The target is thioredoxin: MKIEIYGTGCAKCRKLYQMVTETVKEMGVQAEVVKIEDLQAMMDKGVMITPALFINGEAVSAGRVPKKEEIVRMIKGDDN

The starting antibody Fv, with its heavy chain (HC) and light chain (LC) each numbered sequentially: VH: QVQLQESGPGLVKPSQTLSLTCSFSGFSLSTSRVSMGWIRQPSGKGLEWLAYIYSNDNKQYNPSLKSRLTISKDTSKNQVSLKITSVTAADTAVYFCARVTLRTFDYWGQGTLVTVSS VL: DIQMTQSTSSLSASVGDRVTITCRASQRINKWLAWYQQKPGKAVKLLIYYSSELESGVPSRFSGSGSGTDYTLTISSLQQEDFATYFCQQALDVRATFGQGTKLEIK

The predicted pose of the binder on its target:
């Protein structure tokens, strides 16, 4: 499972990264969690609103920090 | 071609509600990942951000004014609106709408002056 | 709240001059800084985003640089149409904040 967080590096972006990393660990899921702060990478991905959360290449959230319960549901998803 | 135009009342009495509309063309919020924002500038002063509205209807407000602000959109009309309640002389400013990409304001309207006069 | 400071409120220059306008953030902003040009009665114009990226249609005499907390806008050879007020803005945080502006006046 690959989880990508696009953001400028602001407080909300860091909070989302921490929440996702902790949630993955608590759930015991094997996932690569990557924080992406490069402008060109955002433009190539078509990210125009940050923070943006992607799970296995699919956008699941943009412009907000989801609640932990939402993050759990997004990680569990139909992809299981 | 991207164009934005603000529309407002010109003059508002203290304690009333200020209502602004931004009409835009050359893009659609429903098909783009951009957002719209409102910024104001009191005479001879700096720019103050007021609100964003995203294409997915998420909203962000300047905390110093949050209780008085309401932003909304009408995607079918290509319009974004802002209301400010309980206005005072401190709300006298030129009001701009702008398109927002990655928290940068890439297109602005010409602005509309709103005067709050007692 | 990220404070943006333009220590120079006005600056006098002549056509052909090289002009540098500075902007300081109260914290590191990871190059998420934009520059705007404002003329009376005209729409505000985006010049530079992400510290150094030139917006489409902006003349190449405009350039931006900086990192961390310190950023600059440079006009390499000032033209008659460049007399305006210039603002910086941090784009790191959702709560956009602007510098107070630097008015560039003809000498």

All structures and binding changes described here are computed predictions, not experimental observations.

## Candidate 1: LC L92S

The starting design has no reliably modelled position on the target, so the contacts of LC Leu92 in CDR-L3 are unknown. What does a small, polar serine do here?

Prediction: The mutation is predicted to destabilize the complex and is dropped. The antibody's placement stays uncertain, leaving no contacts to explain the result.

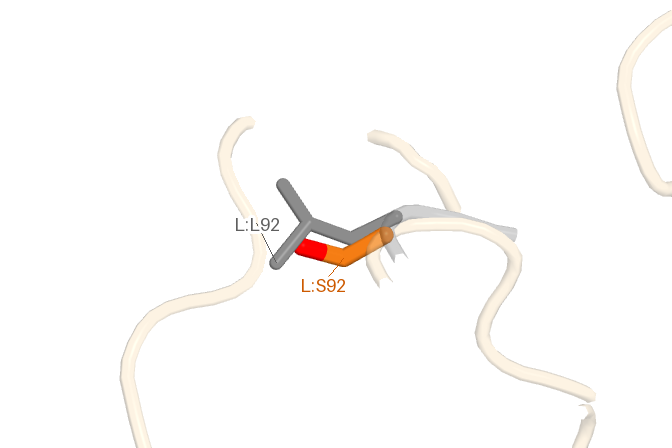
LC L92S, with the old binder overlaid on the new pose, the old side chain gray and the new one orange; target residues, blue in other close-ups, are too distant to draw. Throughout, dashed lines are the polar contacts of just the one model drawn; the text follows the consensus of the predictions, so the two can differ.

## Candidate 2: HC Y54F

HC Tyr54 in CDR-H2 likewise has no known partners. What happens when phenylalanine keeps its ring but removes its hydroxyl?

Prediction: A less stable complex is predicted, so tyrosine stays. With no trustworthy pose, the hydroxyl's role is unclear.

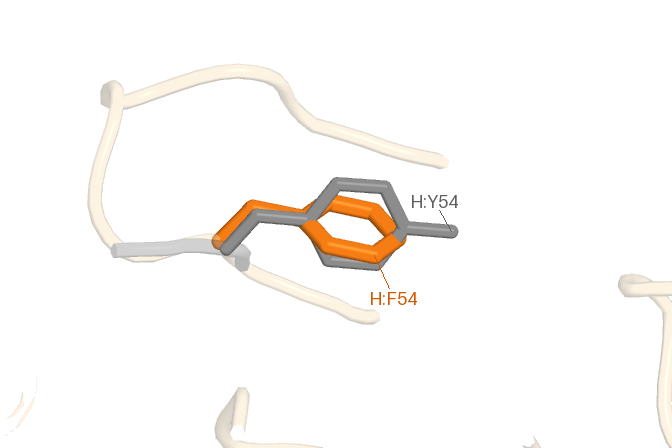
HC Y54F, with the old binder overlaid on the new pose and no target residue nearby.

## Candidate 3: LC Y50M

What follows when flexible methionine replaces LC Tyr50, a CDR-L2 aromatic whose contacts are also unresolved?

Prediction: Methionine is predicted to destabilize the complex and is not kept. The binding geometry is too uncertain to say why.

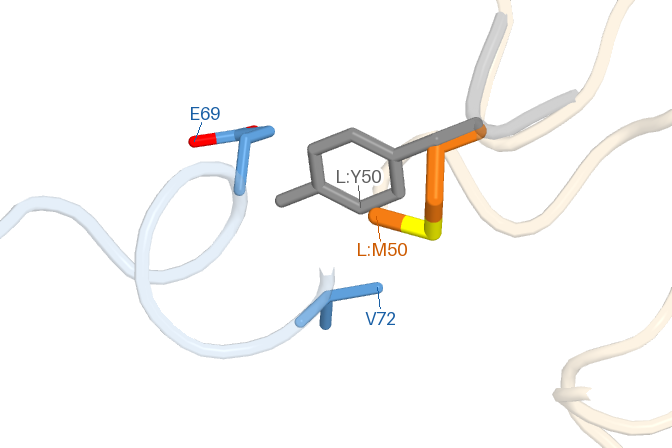
LC Y50M near target Glu69 and Val72, with the old binder overlaid on the new pose.

## Candidate 4: HC T101L

HC Thr101 sits in CDR-H3, with no assignable contacts. How does the larger, more hydrophobic leucine fare?

Prediction: It is predicted to destabilize the complex, and threonine remains. Neither version docks clearly enough to suggest a cause.

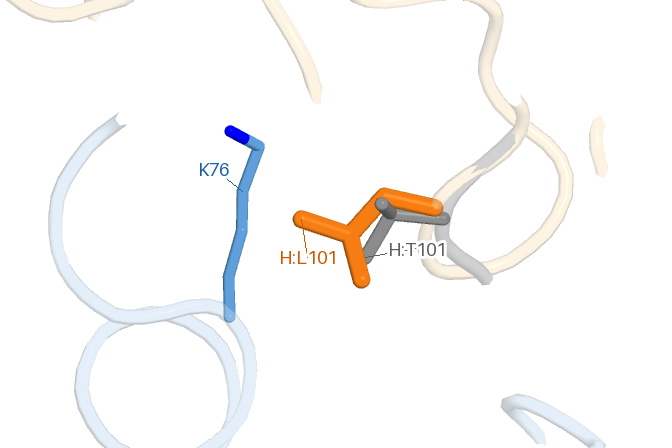
HC T101L near target Lys76, with the old binder overlaid on the new pose.

## Candidate 5: LC W32S

What LC Trp32 in CDR-L1 touches is undetermined. What comes of trading its large indole for serine?

Prediction: The trade is predicted to destabilize the complex, so the starting design stands. The variant has no dependable pose to interpret.

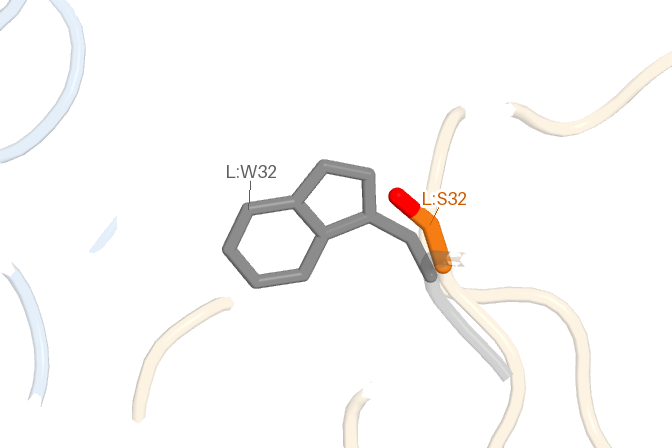
LC W32S, with the old binder overlaid on the new pose and no target residue nearby.

## Candidate 6: HC N56D

HC Asn56 in CDR-H2 has no established partners. What does aspartate, similar in shape but negatively charged, do?

Prediction: Aspartate is predicted to stabilize the complex, making this the best design so far. The antibody now takes a defined position, with HC Asp56 grazing target Ala62 and Arg64. Attraction to the positive arginine may help, though such faint contact does not fully explain the gain.

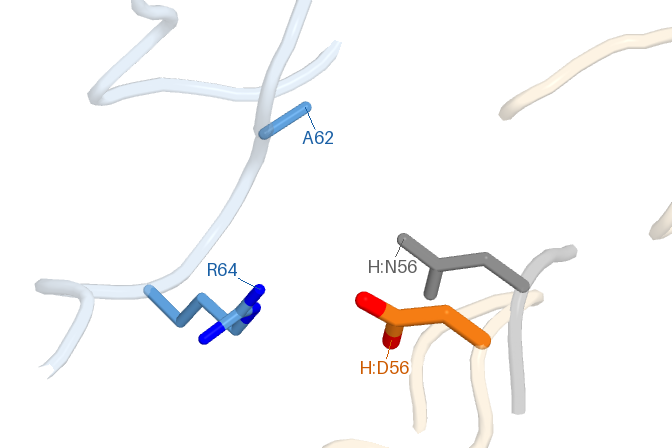
HC N56D with target Ala62 and Arg64.

## Candidate 7: HC R103Y

HC Arg103 in CDR-H3 hydrogen-bonds to target Thr8 and to the backbone of target Thr50. What if it becomes tyrosine?

Prediction: The mutation is predicted to destabilize the complex, so arginine stays. The antibody can no longer be placed reliably, perhaps because a rigid ring cannot bridge both partners as the long, flexible arginine does.

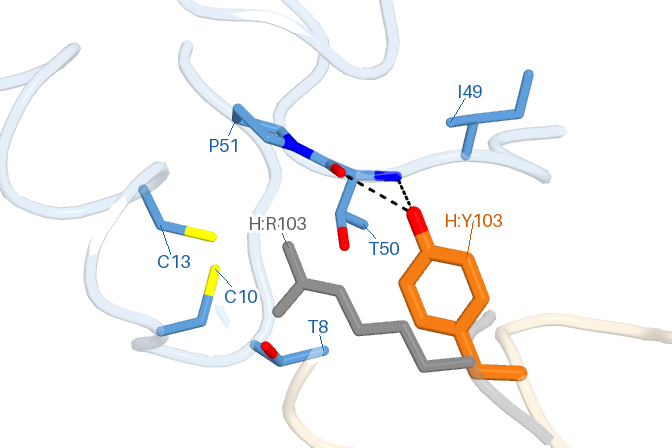
HC R103Y with target Thr8, Thr50 and their neighbors.

## Candidate 8: LC L92F

LC Leu92 rests against target Thr8 and hydrogen-bonds to it through its own backbone. How does phenylalanine compare?

Prediction: Phenylalanine is predicted to stabilize the complex and joins HC N56D in the best design so far. It keeps both interactions and also covers target Gly9 and Cys10. This broader packing probably outweighs the loss of a hydrogen bond from LC Trp32 to the target's Thr8 backbone.

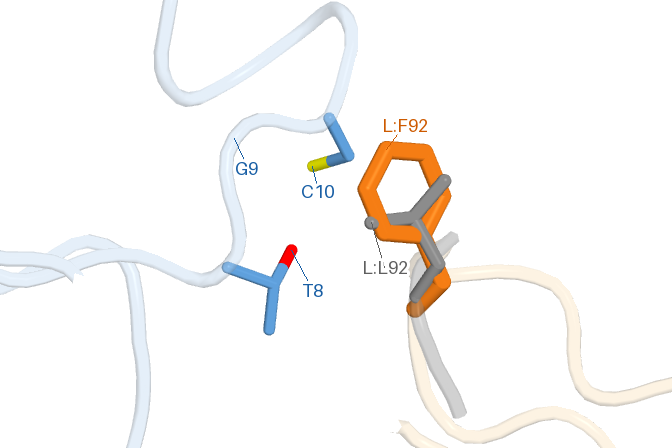
LC L92F with target Thr8, Gly9 and Cys10.

## Candidate 9: LC F92S

LC Phe92 lies across the target loop from Thr8 to Cys10. What happens with serine in its place?

Prediction: Serine is predicted to destabilize the complex greatly and is rejected. No clear pose remains, plausibly because serine is too small to cover the loop.

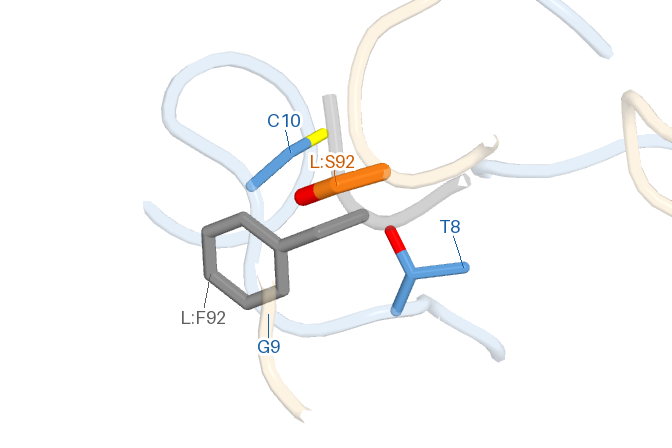
LC F92S with target Thr8, Gly9 and Cys10.

## Candidate 10: HC Y54H

In the best design so far, HC Tyr54 sits against target Ile49 and Gly63. What does histidine's smaller ring change?

Prediction: Predicted stability is about the same, and tyrosine is retained. Histidine loses target Gly63 but still meets Ile49, suggesting that the isoleucine is the more important partner.

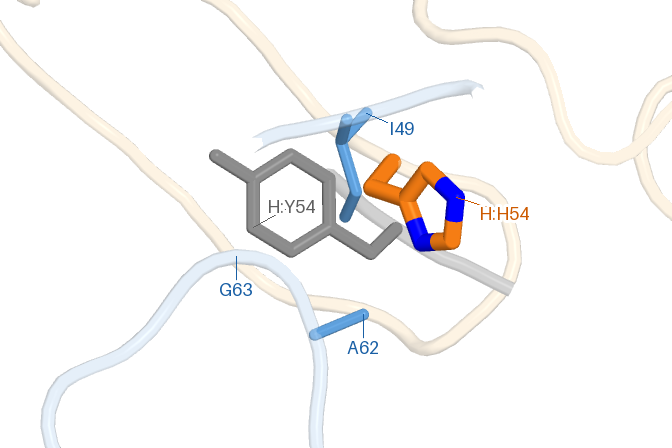
HC Y54H with target Ile49, Ala62 and Gly63.

## Candidate 11: LC F92Y

LC Phe92 contacts target Thr8, Gly9 and Cys10. What is the effect of adding a hydroxyl to its ring?

Prediction: The mutation is predicted to leave stability essentially unchanged, so phenylalanine stays. Tyrosine preserves the contacts and adds a hydrogen bond to the target's Gly9 backbone. That bond may only repay the cost of taking the hydroxyl out of water.

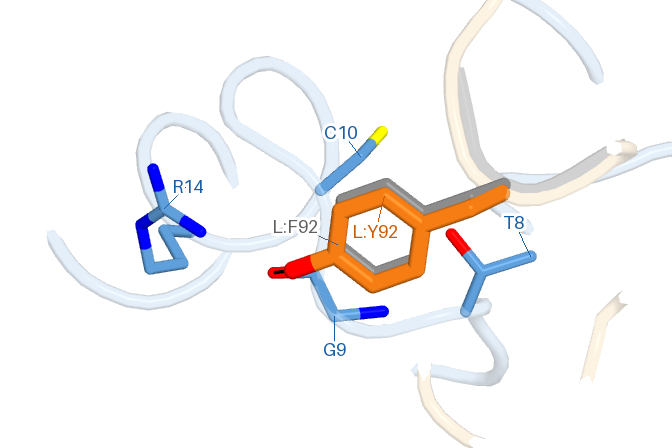
LC F92Y with target Thr8, Gly9, Cys10 and Arg14.

## Candidate 12: LC V94R

LC Val94 in CDR-L3 leans on target Lys12. How does the complex respond to arginine here?

Prediction: Strong destabilization is predicted, and valine is kept. The antibody's placement becomes uncertain. A long, positive side chain beside the lysine probably brings both crowding and repulsion.

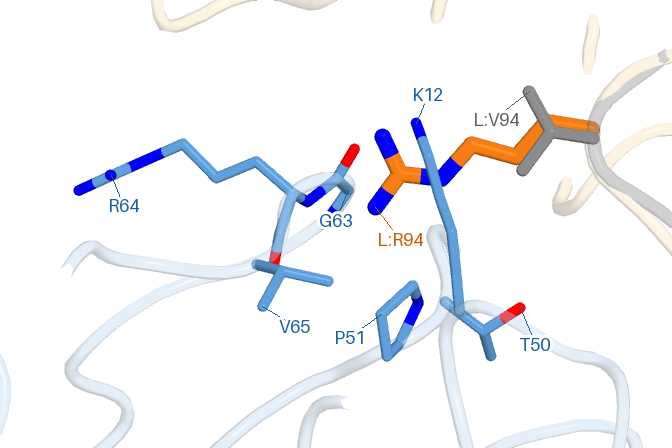
LC V94R, overlaid on the earlier design's pose, with target Lys12, Arg64 and their neighbors.

## Candidate 13: HC Q60D

HC Gln60 in CDR-H2 hydrogen-bonds to the same target Lys12. What does the shorter, acidic aspartate do?

Prediction: It is predicted to stabilize the complex and is carried forward with HC N56D and LC L92F. The hydrogen bond becomes a salt bridge, so charge pairing with the lysine is the likely source of the gain.

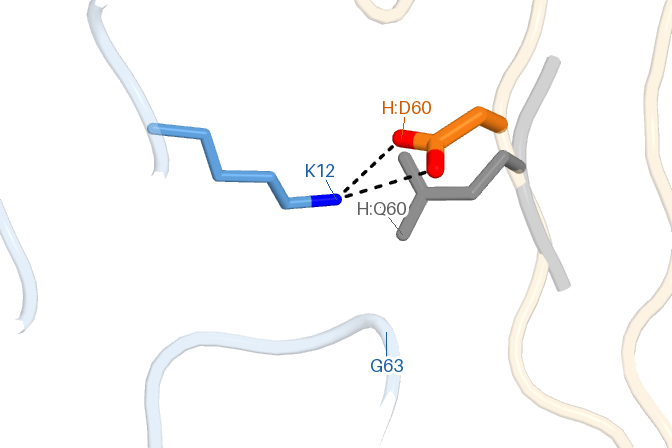
HC Q60D with target Lys12 and Gly63.

## Candidate 14: LC N30I

LC Asn30 in CDR-L1 hydrogen-bonds to the backbone of target Thr8. What if hydrophobic isoleucine takes its place?

Prediction: Isoleucine is predicted to destabilize the complex and is set aside. It only brushes target Thr8, and its side chain cannot form the hydrogen bond, which likely accounts for the loss.

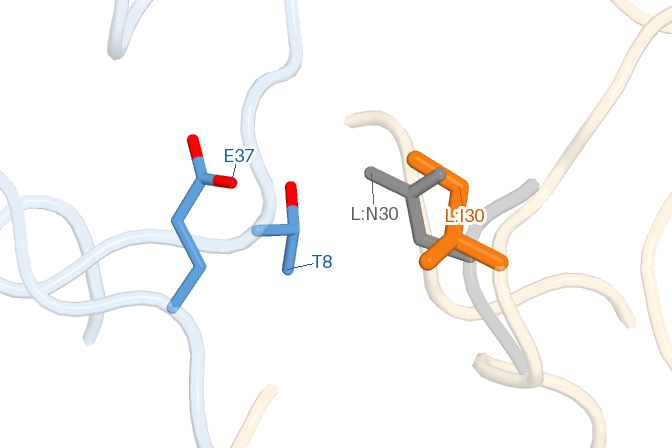
LC N30I with target Thr8 and Glu37.

## Candidate 15: HC R103H

HC Arg103 links target Thr8 with the backbone of target Thr50. How does histidine perform in this position?

Prediction: The mutation is predicted to destabilize the complex severely, so arginine remains. Histidine hydrogen-bonds to both the backbone and side chain of target Thr50, but the bond to target Thr8 is gone, and HC Leu102 loses its packing against target Met42. Histidine seems too short to span the two target loops.

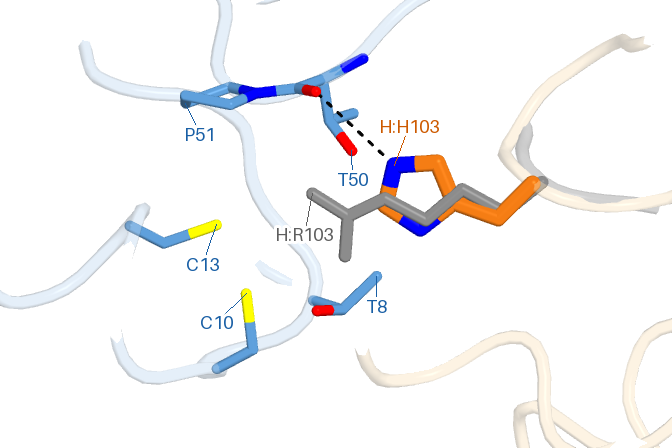
HC R103H with target Thr8, Thr50 and their neighbors.

## Candidate 16: HC T31S

HC Thr31 in CDR-H1 makes no consistent contact with the target. What follows from removing its methyl group?

Prediction: The complex is predicted to be about as stable as before, and threonine stays. Serine also finds no lasting partner, so this position probably contributes little.

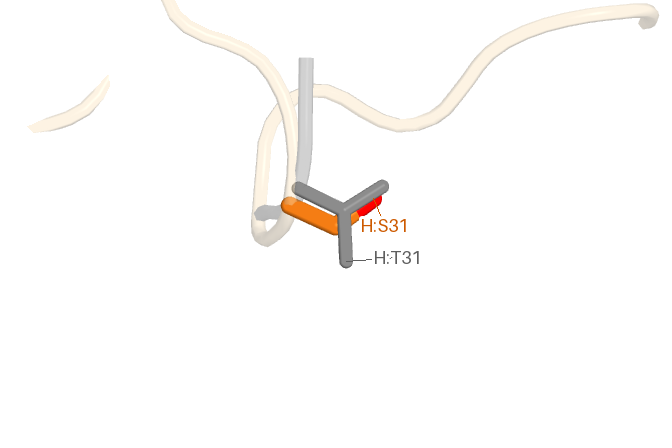
HC T31S, with no target residue close enough to draw.

## Candidate 17: LC F92S

With HC Asp60 now present, LC Phe92 still covers target Thr8 to Cys10. What does serine do in this background?

Prediction: Serine is again predicted to destabilize the complex greatly, and phenylalanine is kept. The pose becomes unreliable, suggesting that the salt bridge cannot make up for the lost packing.

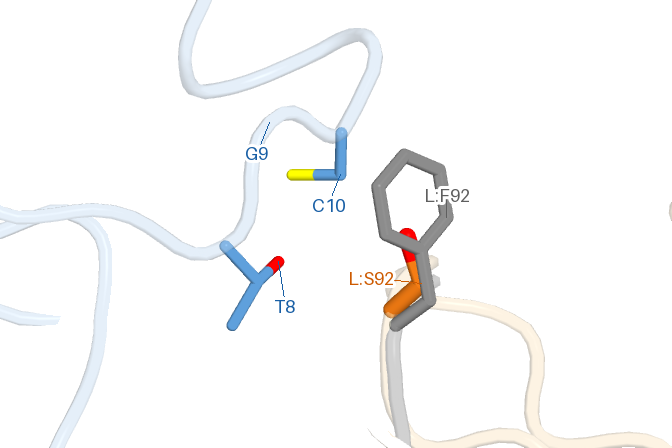
LC F92S with target Thr8, Gly9 and Cys10.

## What thioredoxin wants from a binder

The best design overall is candidate 13, which carries HC N56D, HC Q60D and LC L92F. It has a well-defined modelled interface and is predicted to form a far more stable complex than the starting design.

Its sequence: VH: QVQLQESGPGLVKPSQTLSLTCSFSGFSLSTSRVSMGWIRQPSGKGLEWLAYIYSDDNKDYNPSLKSRLTISKDTSKNQVSLKITSVTAADTAVYFCARVTLRTFDYWGQGTLVTVSS VL: DIQMTQSTSSLSASVGDRVTITCRASQRINKWLAWYQQKPGKAVKLLIYYSSELESGVPSRFSGSGSGTDYTLTISSLQQEDFATYFCQQAFDVRATFGQGTKLEIK

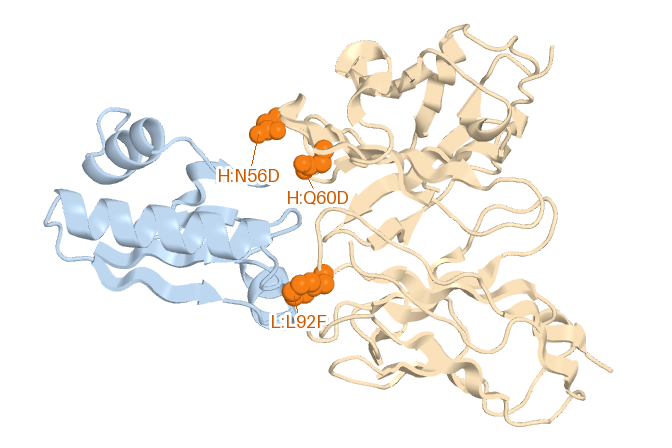
The final complex, with the target pale blue, the antibody pale orange and the side chains that differ from the start as orange spheres.

Around the target's Thr8 to Cys10 loop, the predictions favor an aromatic ring at LC 92, either phenylalanine or tyrosine. They also favor a hydrogen-bonding asparagine at LC 30 and an arginine at HC 103 that reaches both target Thr8 and Thr50. Near the target's positive residues, they favor aspartate at HC 60 and compact valine at LC 94, both facing Lys12, and aspartate at HC 56, whose role is less clear.

Hydrophobic contacts supply much of the remaining interface. LC Trp32, Tyr49 and Tyr50 gather around target Leu39. HC Leu102 covers target Met42, Val47 and Met48 and forms a backbone-to-backbone hydrogen bond with Met48, which HC Thr101 also touches. HC Tyr54 meets target Ile49, where histidine serves about equally, and HC Asn58 rests against target Arg64. Side-chain preferences at these positions are less well tested.

The predictions argue against serine at LC 92, arginine beside target Lys12, and mutations at LC 30 or HC 103 that give up a hydrogen bond to target Thr8.